# Designing a minibinder for a Hyphomicrobiales antibiotic biosynthesis monooxygenase

A methionine projects from a helix of the target, an antibiotic biosynthesis monooxygenase from Hyphomicrobiales, and meets aromatic side chains of a 94-residue minibinder. Every structure and effect on binding described here is computed, not measured.

Target sequence: MTEALEIVTFRLKPGKTAGFAAAFAAANEPVSDWLRRQPGFLSRHLAERGNSWIDVVRWQSREDAQAAAEKIMAEIGDYAAFQAIDPESIDMSHALVIASA

Starting binder: EEEEEEEFSPAELELVRIFVDTLIRYGVPPEEARRLGYRFVRENFKRLIRRALRRGPPEGVGRLDISIKFQIYFRAKDAAQKLKEEKKKKKKKQ

Folding the sequences together gives this model.
Amino acid sequence: MTEALEIVTFRLKPGKTAGFAAAFAAANEPVSDWLRRQPGFLSRHLAERGNSWIDVVRWQSREDAQAAAEKIMAEIGDYAAFQAIDPESIDMSHALVIASA
Amino acid sequence: EEEEEEEFSPAELELVRIFVDTLIRYGVPPEEARRLGYRFVRENFKRLIRRALRRGPPEGVGRLDISIKFQIYFRAKDAAQKLKEEKKKKKKKQ
Repeated sequence: MTEALEIVTFRLKPGKTAGFAAAFAAANEPVSDWLRRQPGFLSRHLAERGNSWIDVVRWQSREDAQAAAEKIMAEIGDYAAFQAIDPESIDMSHALVIASA
Repeated sequence: EEEEEEEFSPAELELVRIFVDTLIRYGVPPEEARRLGYRFVRENFKRLIRRALRRGPPEGVGRLDISIKFQIYFRAKDAAQKLKEEKKKKKKKQ
């Protein structure tokens, strides 16, 4: 069983950038709760980088990451955190974990 | 030379299907959704798909990654929402 990283980068919609980080972090608490309940969830790190954001989720397998990705929008797509994201800025990628320390 | 094939691969056609199905789910009429889906993928995602394939050994990796499918879903949902807002603004200004 090979762990997978799910790496998402994005920007927030105009008017949501300056001084919004704390509110965005709070809005993401329900998203993290949903993720913790998904089979194979291991950890989540949501980080701010200048005008952009990096969301890294570690999964026990690529299959678990895919299953969650296929249902997340149907189940919690109306959560406030997702409405703040500029959808044209989203970049999602996956990587298989070769080594952990 | 950055010119690429104009023909859609089976994987690219899958992206069109996801985009169209999502538009229909969010209330776009089917004929409009099909036209918008092919146009959108041709105009906005074909360059992105080519860039992603250039980064690695795409022919050796196989089919499109779930991350690209997720991106298409999110873009289609937002496009449907924007169409609804534009129609509401036009009605209010009439």

That methionine is target M73, and the rings are F70, Y73 and F74 of binder helix 3. Each mutant is compared with the parent sequence, the best design so far, and its mutations carry forward only if it ranks better.

## Helix 3 and the surface around target M73

Problem: What do D65L, F70K, R75L and D78G do together in binder helix 3?

Solution: The predicted effect is negative, and the mutant has no reliable pose. In the parent sequence, F70 rests on target M73 and M92, R75 on target E88 and D78 on target P87, while D65 has no stable partner. Placing lysine against methionines is plausibly costly, though the mutations cannot be separated.

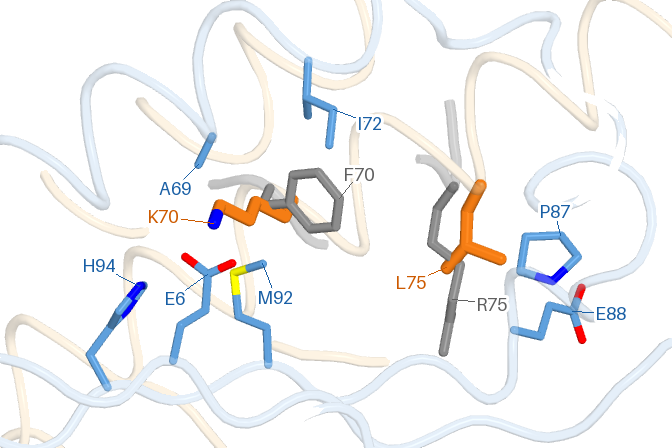
F70K and R75L overlaid on the parent pose near target I72, P87, E88 and M92, with old side chains gray, new ones orange and target residues blue. The close-ups each come from a single predicted structure, whose polar contacts are dashed; the text goes by what most predictions agree on, which may be fewer bonds.

Problem: How does the binder fare with F74Y and D78L?

Solution: It ranks worse and cannot be placed with confidence. Binder F74 normally sits among target M73, I85, P87 and I90, a nonpolar pocket that may not accommodate tyrosine's hydroxyl. Replacing D78 beside target P87 could also contribute.

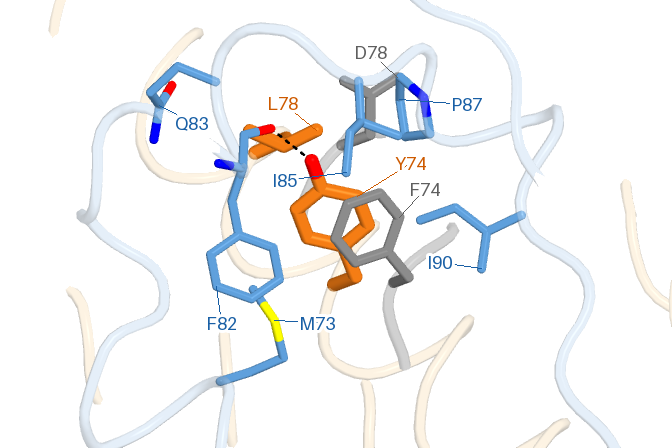
F74Y and D78L with target M73, I85, P87 and I90.

Problem: What follows from R55T in binder helix 2 and Y73R in helix 3?

Solution: Predicted affinity increases, and both mutations are kept. The tyrosine touched only target M73. Arginine preserves that contact and hydrogen-bonds to the backbone of target E70, so its long stem and polar tip appear to suit this spot. Binder Y26 also gains hydrogen bonds to the backbone of target M73 and G77. Position 55 makes no lasting contact in either form.

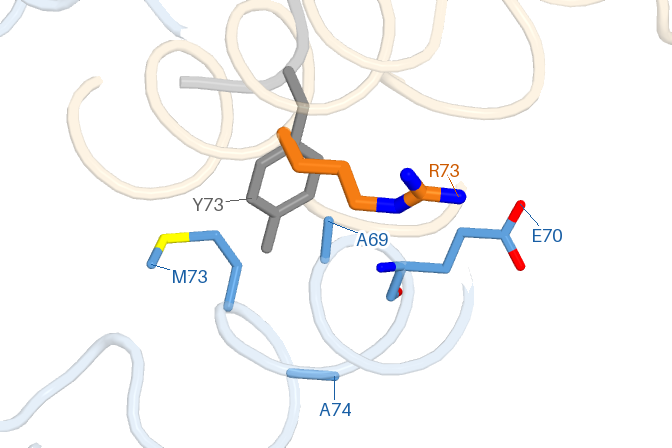
Y73R beside target E70 and M73.

Problem: What if the binder takes two serines, F70S and R75S?

Solution: The predicted effect is strongly negative, with no dependable pose. Binder F70 covered target I72, M73, I90 and M92, and R75 lay against target P87. Serine is probably too small and polar to replace the ring, although R75S may share the blame.

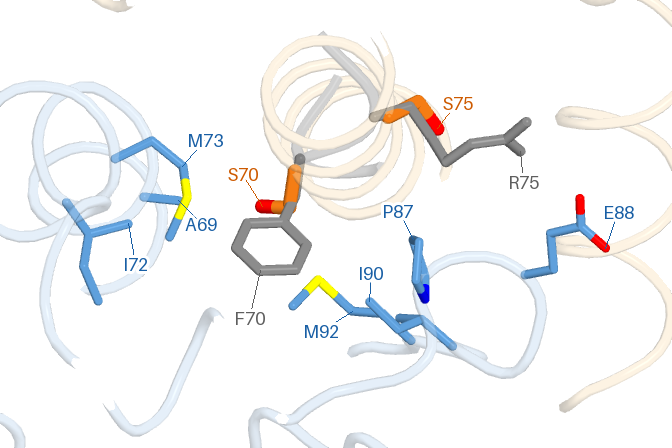
F70S and R75S near target I72, M73, P87 and M92.

Problem: How do the conservative binder mutations R51K and I66V compare with the parent sequence?

Solution: The mutant ranks better and becomes the parent sequence. The smaller V66 retains target Q66, A69 and E70 but leaves H94, while K51 in helix 2 now grazes target D91. Binder K69 and R73 form salt bridges with target E70, so the gain may come from a subtle resettling of helix 3.

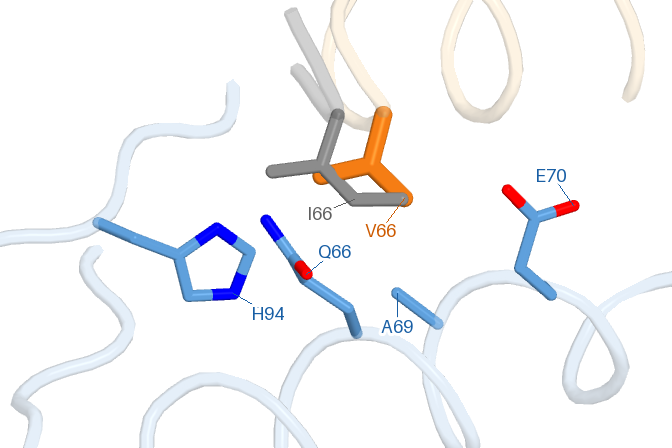
I66V among target Q66, A69, E70 and H94.

Problem: What is the effect of Q71R and F74L in binder helix 3?

Solution: The pair is expected to reduce affinity. R71 settles against target I90, which glutamine only brushed, but L74 loses target I85 while keeping M73, F82, P87 and I90. Leucine seems to fill this pocket less completely than phenylalanine.

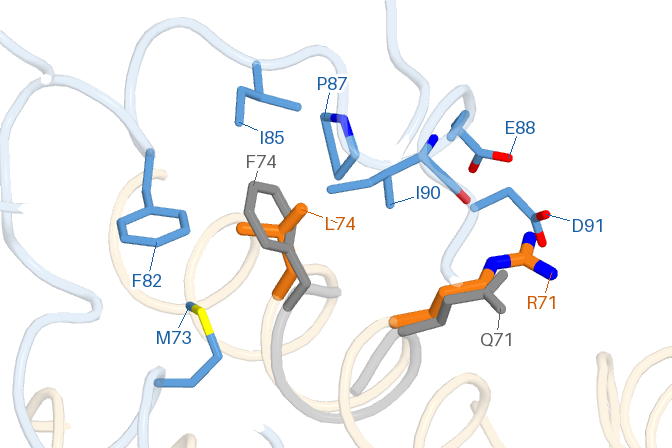
F74L and Q71R with target M73, F82, I85 and I90.

## Helices 1 and 3 along target E70 to P87

Problem: What happens when the binder combines Y26W, K69E, F74L and K77F?

Solution: Predicted affinity decreases sharply. W26 in helix 1 still touches target G77 and D78 but loses tyrosine's backbone hydrogen bonds. E69 puts a negative charge beside target E70, where lysine made a salt bridge, and binder R73 loses its bonds to E70 too. L74 gives up target F82 and I85. New contacts from F77 to target D78 and Q83 evidently do not compensate.

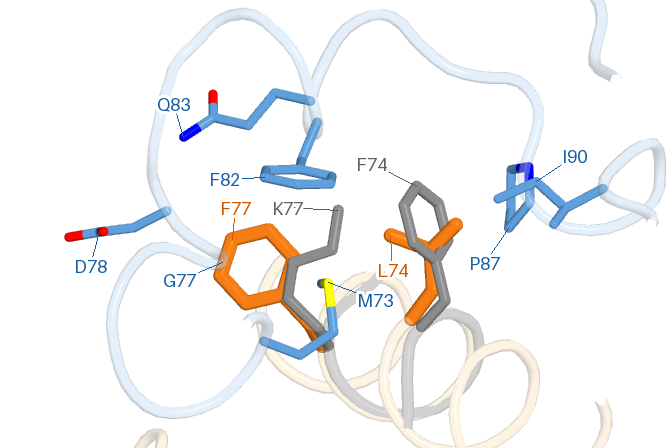
F74L and K77F near target M73, G77, F82 and Q83.

Problem: How does the binder respond to R25I and R73P?

Solution: It ranks far worse, and its placement becomes uncertain. R25 in helix 1 had hydrogen-bonded to the backbone of target A74, while R73 engaged target E70 and M73. Proline cannot form arginine's salt bridge and tends to disrupt helices, making it the likelier cause.

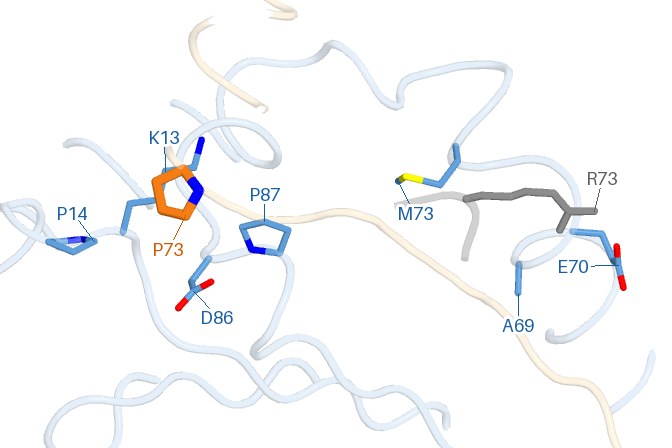
R73P overlaid on the parent pose near target A69, E70 and M73.

Problem: What comes of altering the binder's charges with R25E and D78Q?

Solution: The predicted effect is negative. E25 loses arginine's hydrogen bond and only skims target A74. Q78 trades a salt bridge with target K13 for hydrogen bonds to K13 and the F82 backbone. Because position 78 stays engaged, the loss at position 25 may matter more.

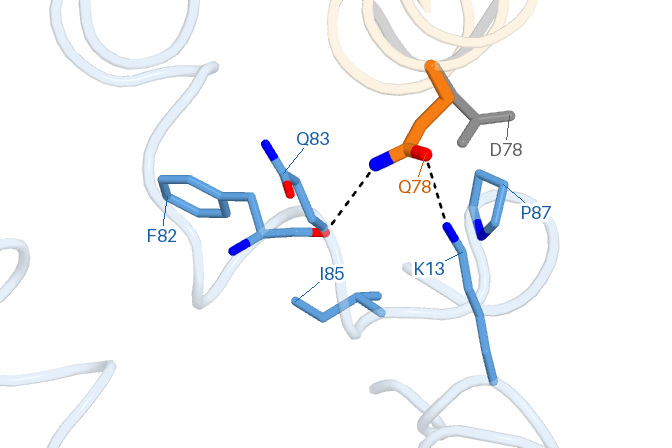
D78Q beside target K13, F82 and P87.

Problem: What does the reversion R73Y do alongside F74I in the binder?

Solution: A large decrease in affinity is predicted, and no trustworthy pose emerges. The reversion removes the salt bridge to target E70, while branched isoleucine replaces the ring in the pocket around target I85. The starting binder held a pose with Y73, which suggests that F74I contributes.

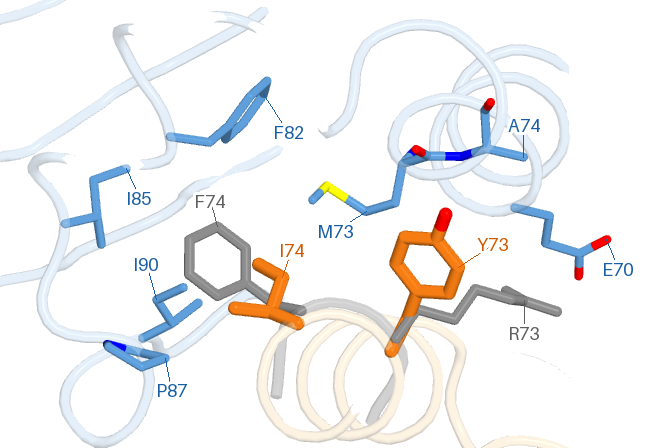
F74I and R73Y with target E70, M73, F82 and I85.

## The target strand and the rim of the site

Problem: What do G56N and R63N do in the binder loop before helix 3?

Solution: They are expected to enhance affinity, and both carry forward. Neither position had a stable partner. Now N56 hydrogen-bonds to the backbone of target M92 and touches S93, while N63 meets target R62 and H94. Binder K51 gains hydrogen bonds to the backbone of target E88 and I90, and T55 bonds to target D91. Short amides seem well suited to this strand, even though binder V66 and S67 lose some packing.

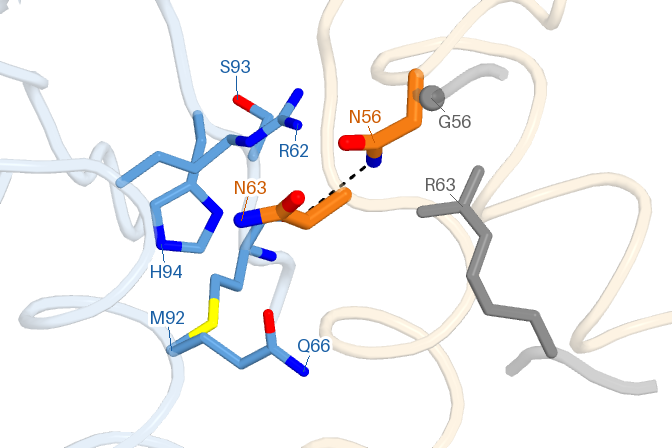
R63N and G56N near target R62, M92, S93 and H94, with the old binder overlaid on the new pose.

Problem: Where does a binder with Y26F and F70S rank?

Solution: It ranks worse. Lacking the hydroxyl, F26 cannot hydrogen-bond to the backbone of target M73 and G77. S70 keeps target M92 but loses I72, M73 and I90. Either loss could explain the result.

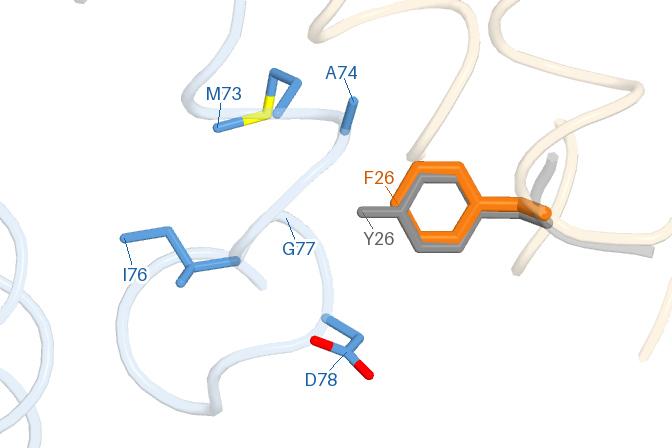
Y26F beside target M73, G77 and D78.

Problem: What is the joint effect of K69R, R75H, K77A and K87R in binder helix 3?

Solution: The predicted effect is positive, so all four join the parent sequence. K69 no longer held a steady contact, whereas R69 forms a salt bridge with target E70. H75 exchanges arginine's salt bridge to target E88 for a hydrogen bond to the target P87 backbone, and binder R47 takes up E88. A77 still touches target G77, and binder position 87 remains unengaged. Better polar pairing around the rim may explain the gain.

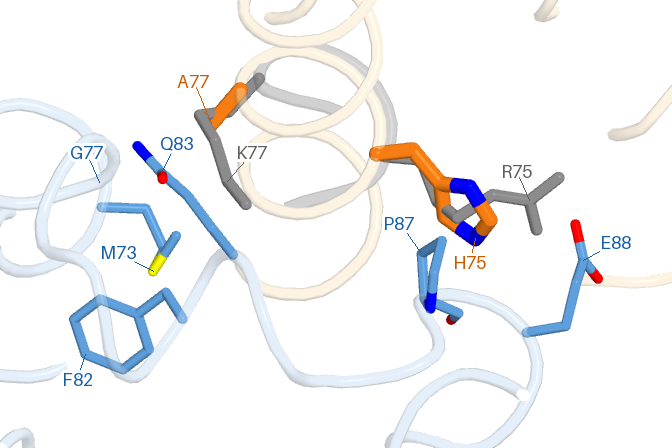
R75H and K77A near target G77, P87 and E88.

## Binder loops and the pocket beside target P87

Problem: How do N63H and F74L affect the binder?

Solution: Predicted affinity decreases. N63 had hydrogen-bonded to target Q66 and H94, but the bulkier histidine holds neither. L74 again falls short of target I85, so both mutations plausibly contribute.

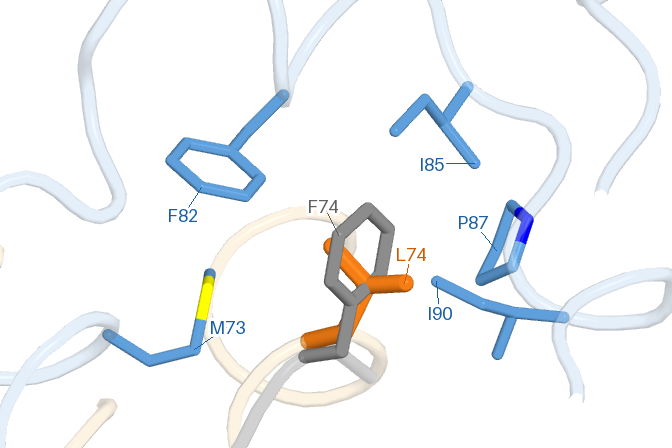
F74L among target M73, F82, I85, P87 and I90.

Problem: What if E2S and D78N remove two acidic side chains from the binder?

Solution: Predicted affinity is essentially unchanged, and the parent sequence stays. Position 2 has no stable contact before or after. N78 remains against target P87 but loses the salt bridge to K13, and binder Q81 loses its hydrogen bond to target Q83. Those interactions appear dispensable.

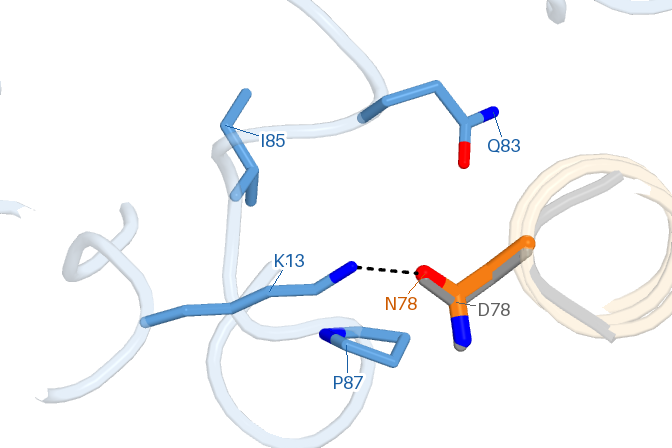
D78N with target K13, Q83 and P87.

Problem: What results from E7G and F74M in the binder?

Solution: This mutant is expected to reduce affinity. Loop position 7 engages the target in neither form. M74 reaches most of the pocket but loses target P87, and binder A77 leaves target G77. A flexible chain may fit here less well than a flat ring, though glycine could also affect the binder's fold.

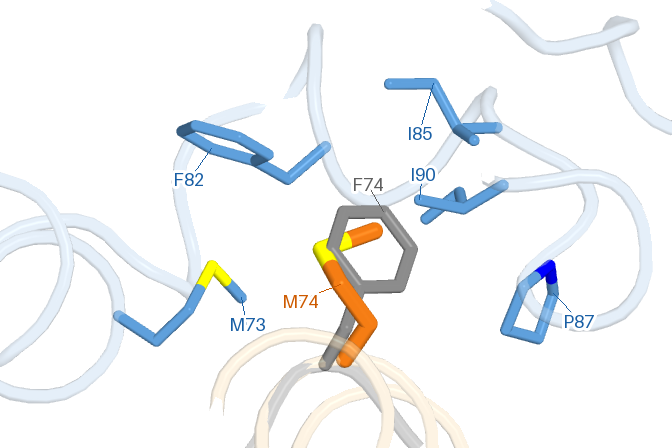
F74M among target M73, F82, I85, P87 and I90.

## The whole interface

The best design ranks far better than the starting binder. It carries R51K, R55T, G56N, R63N, I66V, K69R, Y73R, R75H, K77A and K87R.

Final binder: EEEEEEEFSPAELELVRIFVDTLIRYGVPPEEARRLGYRFVRENFKRLIRKALRTNPPEGVGNLDVSIRFQIRFHAADAAQKLKEERKKKKKKQ

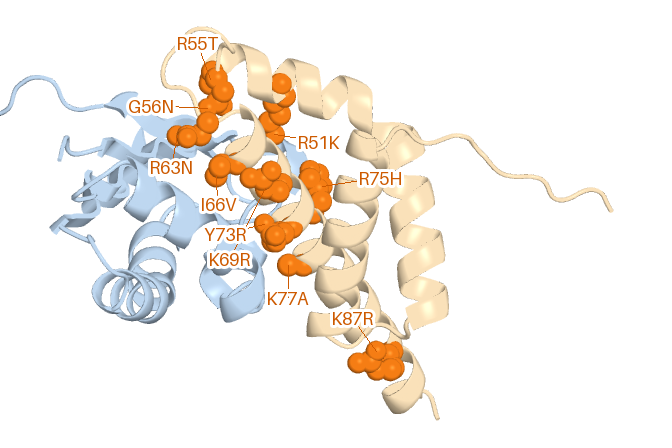
The final complex, with the target pale blue, the binder pale orange and side chains that differ from the start as orange spheres.

No mutation is tested alone, so the lessons for single positions are inferences. The predictions favor phenylalanine at binder positions 70 and 74, covering target M73 and the nonpolar surface formed by I72, F82, I85, P87, I90 and M92. Every mutant that replaces either ring ranks worse.

Around that core, they favor positive side chains at binder positions 69 and 73, facing target E70, and hydrogen-bond donors that reach the target backbone, as binder R25, Y26, K51 and H75 do. Small polar residues at binder positions 55, 56 and 63 suit the target strand from D91 to H94, while binder position 78 tolerates a neutral amide.

The predictions disfavor small or charged residues at binder position 70, aliphatic or hydroxyl-bearing replacements at 74, acids at 25 or 69, loss of the hydroxyl at 26, histidine at 63 and proline at 73.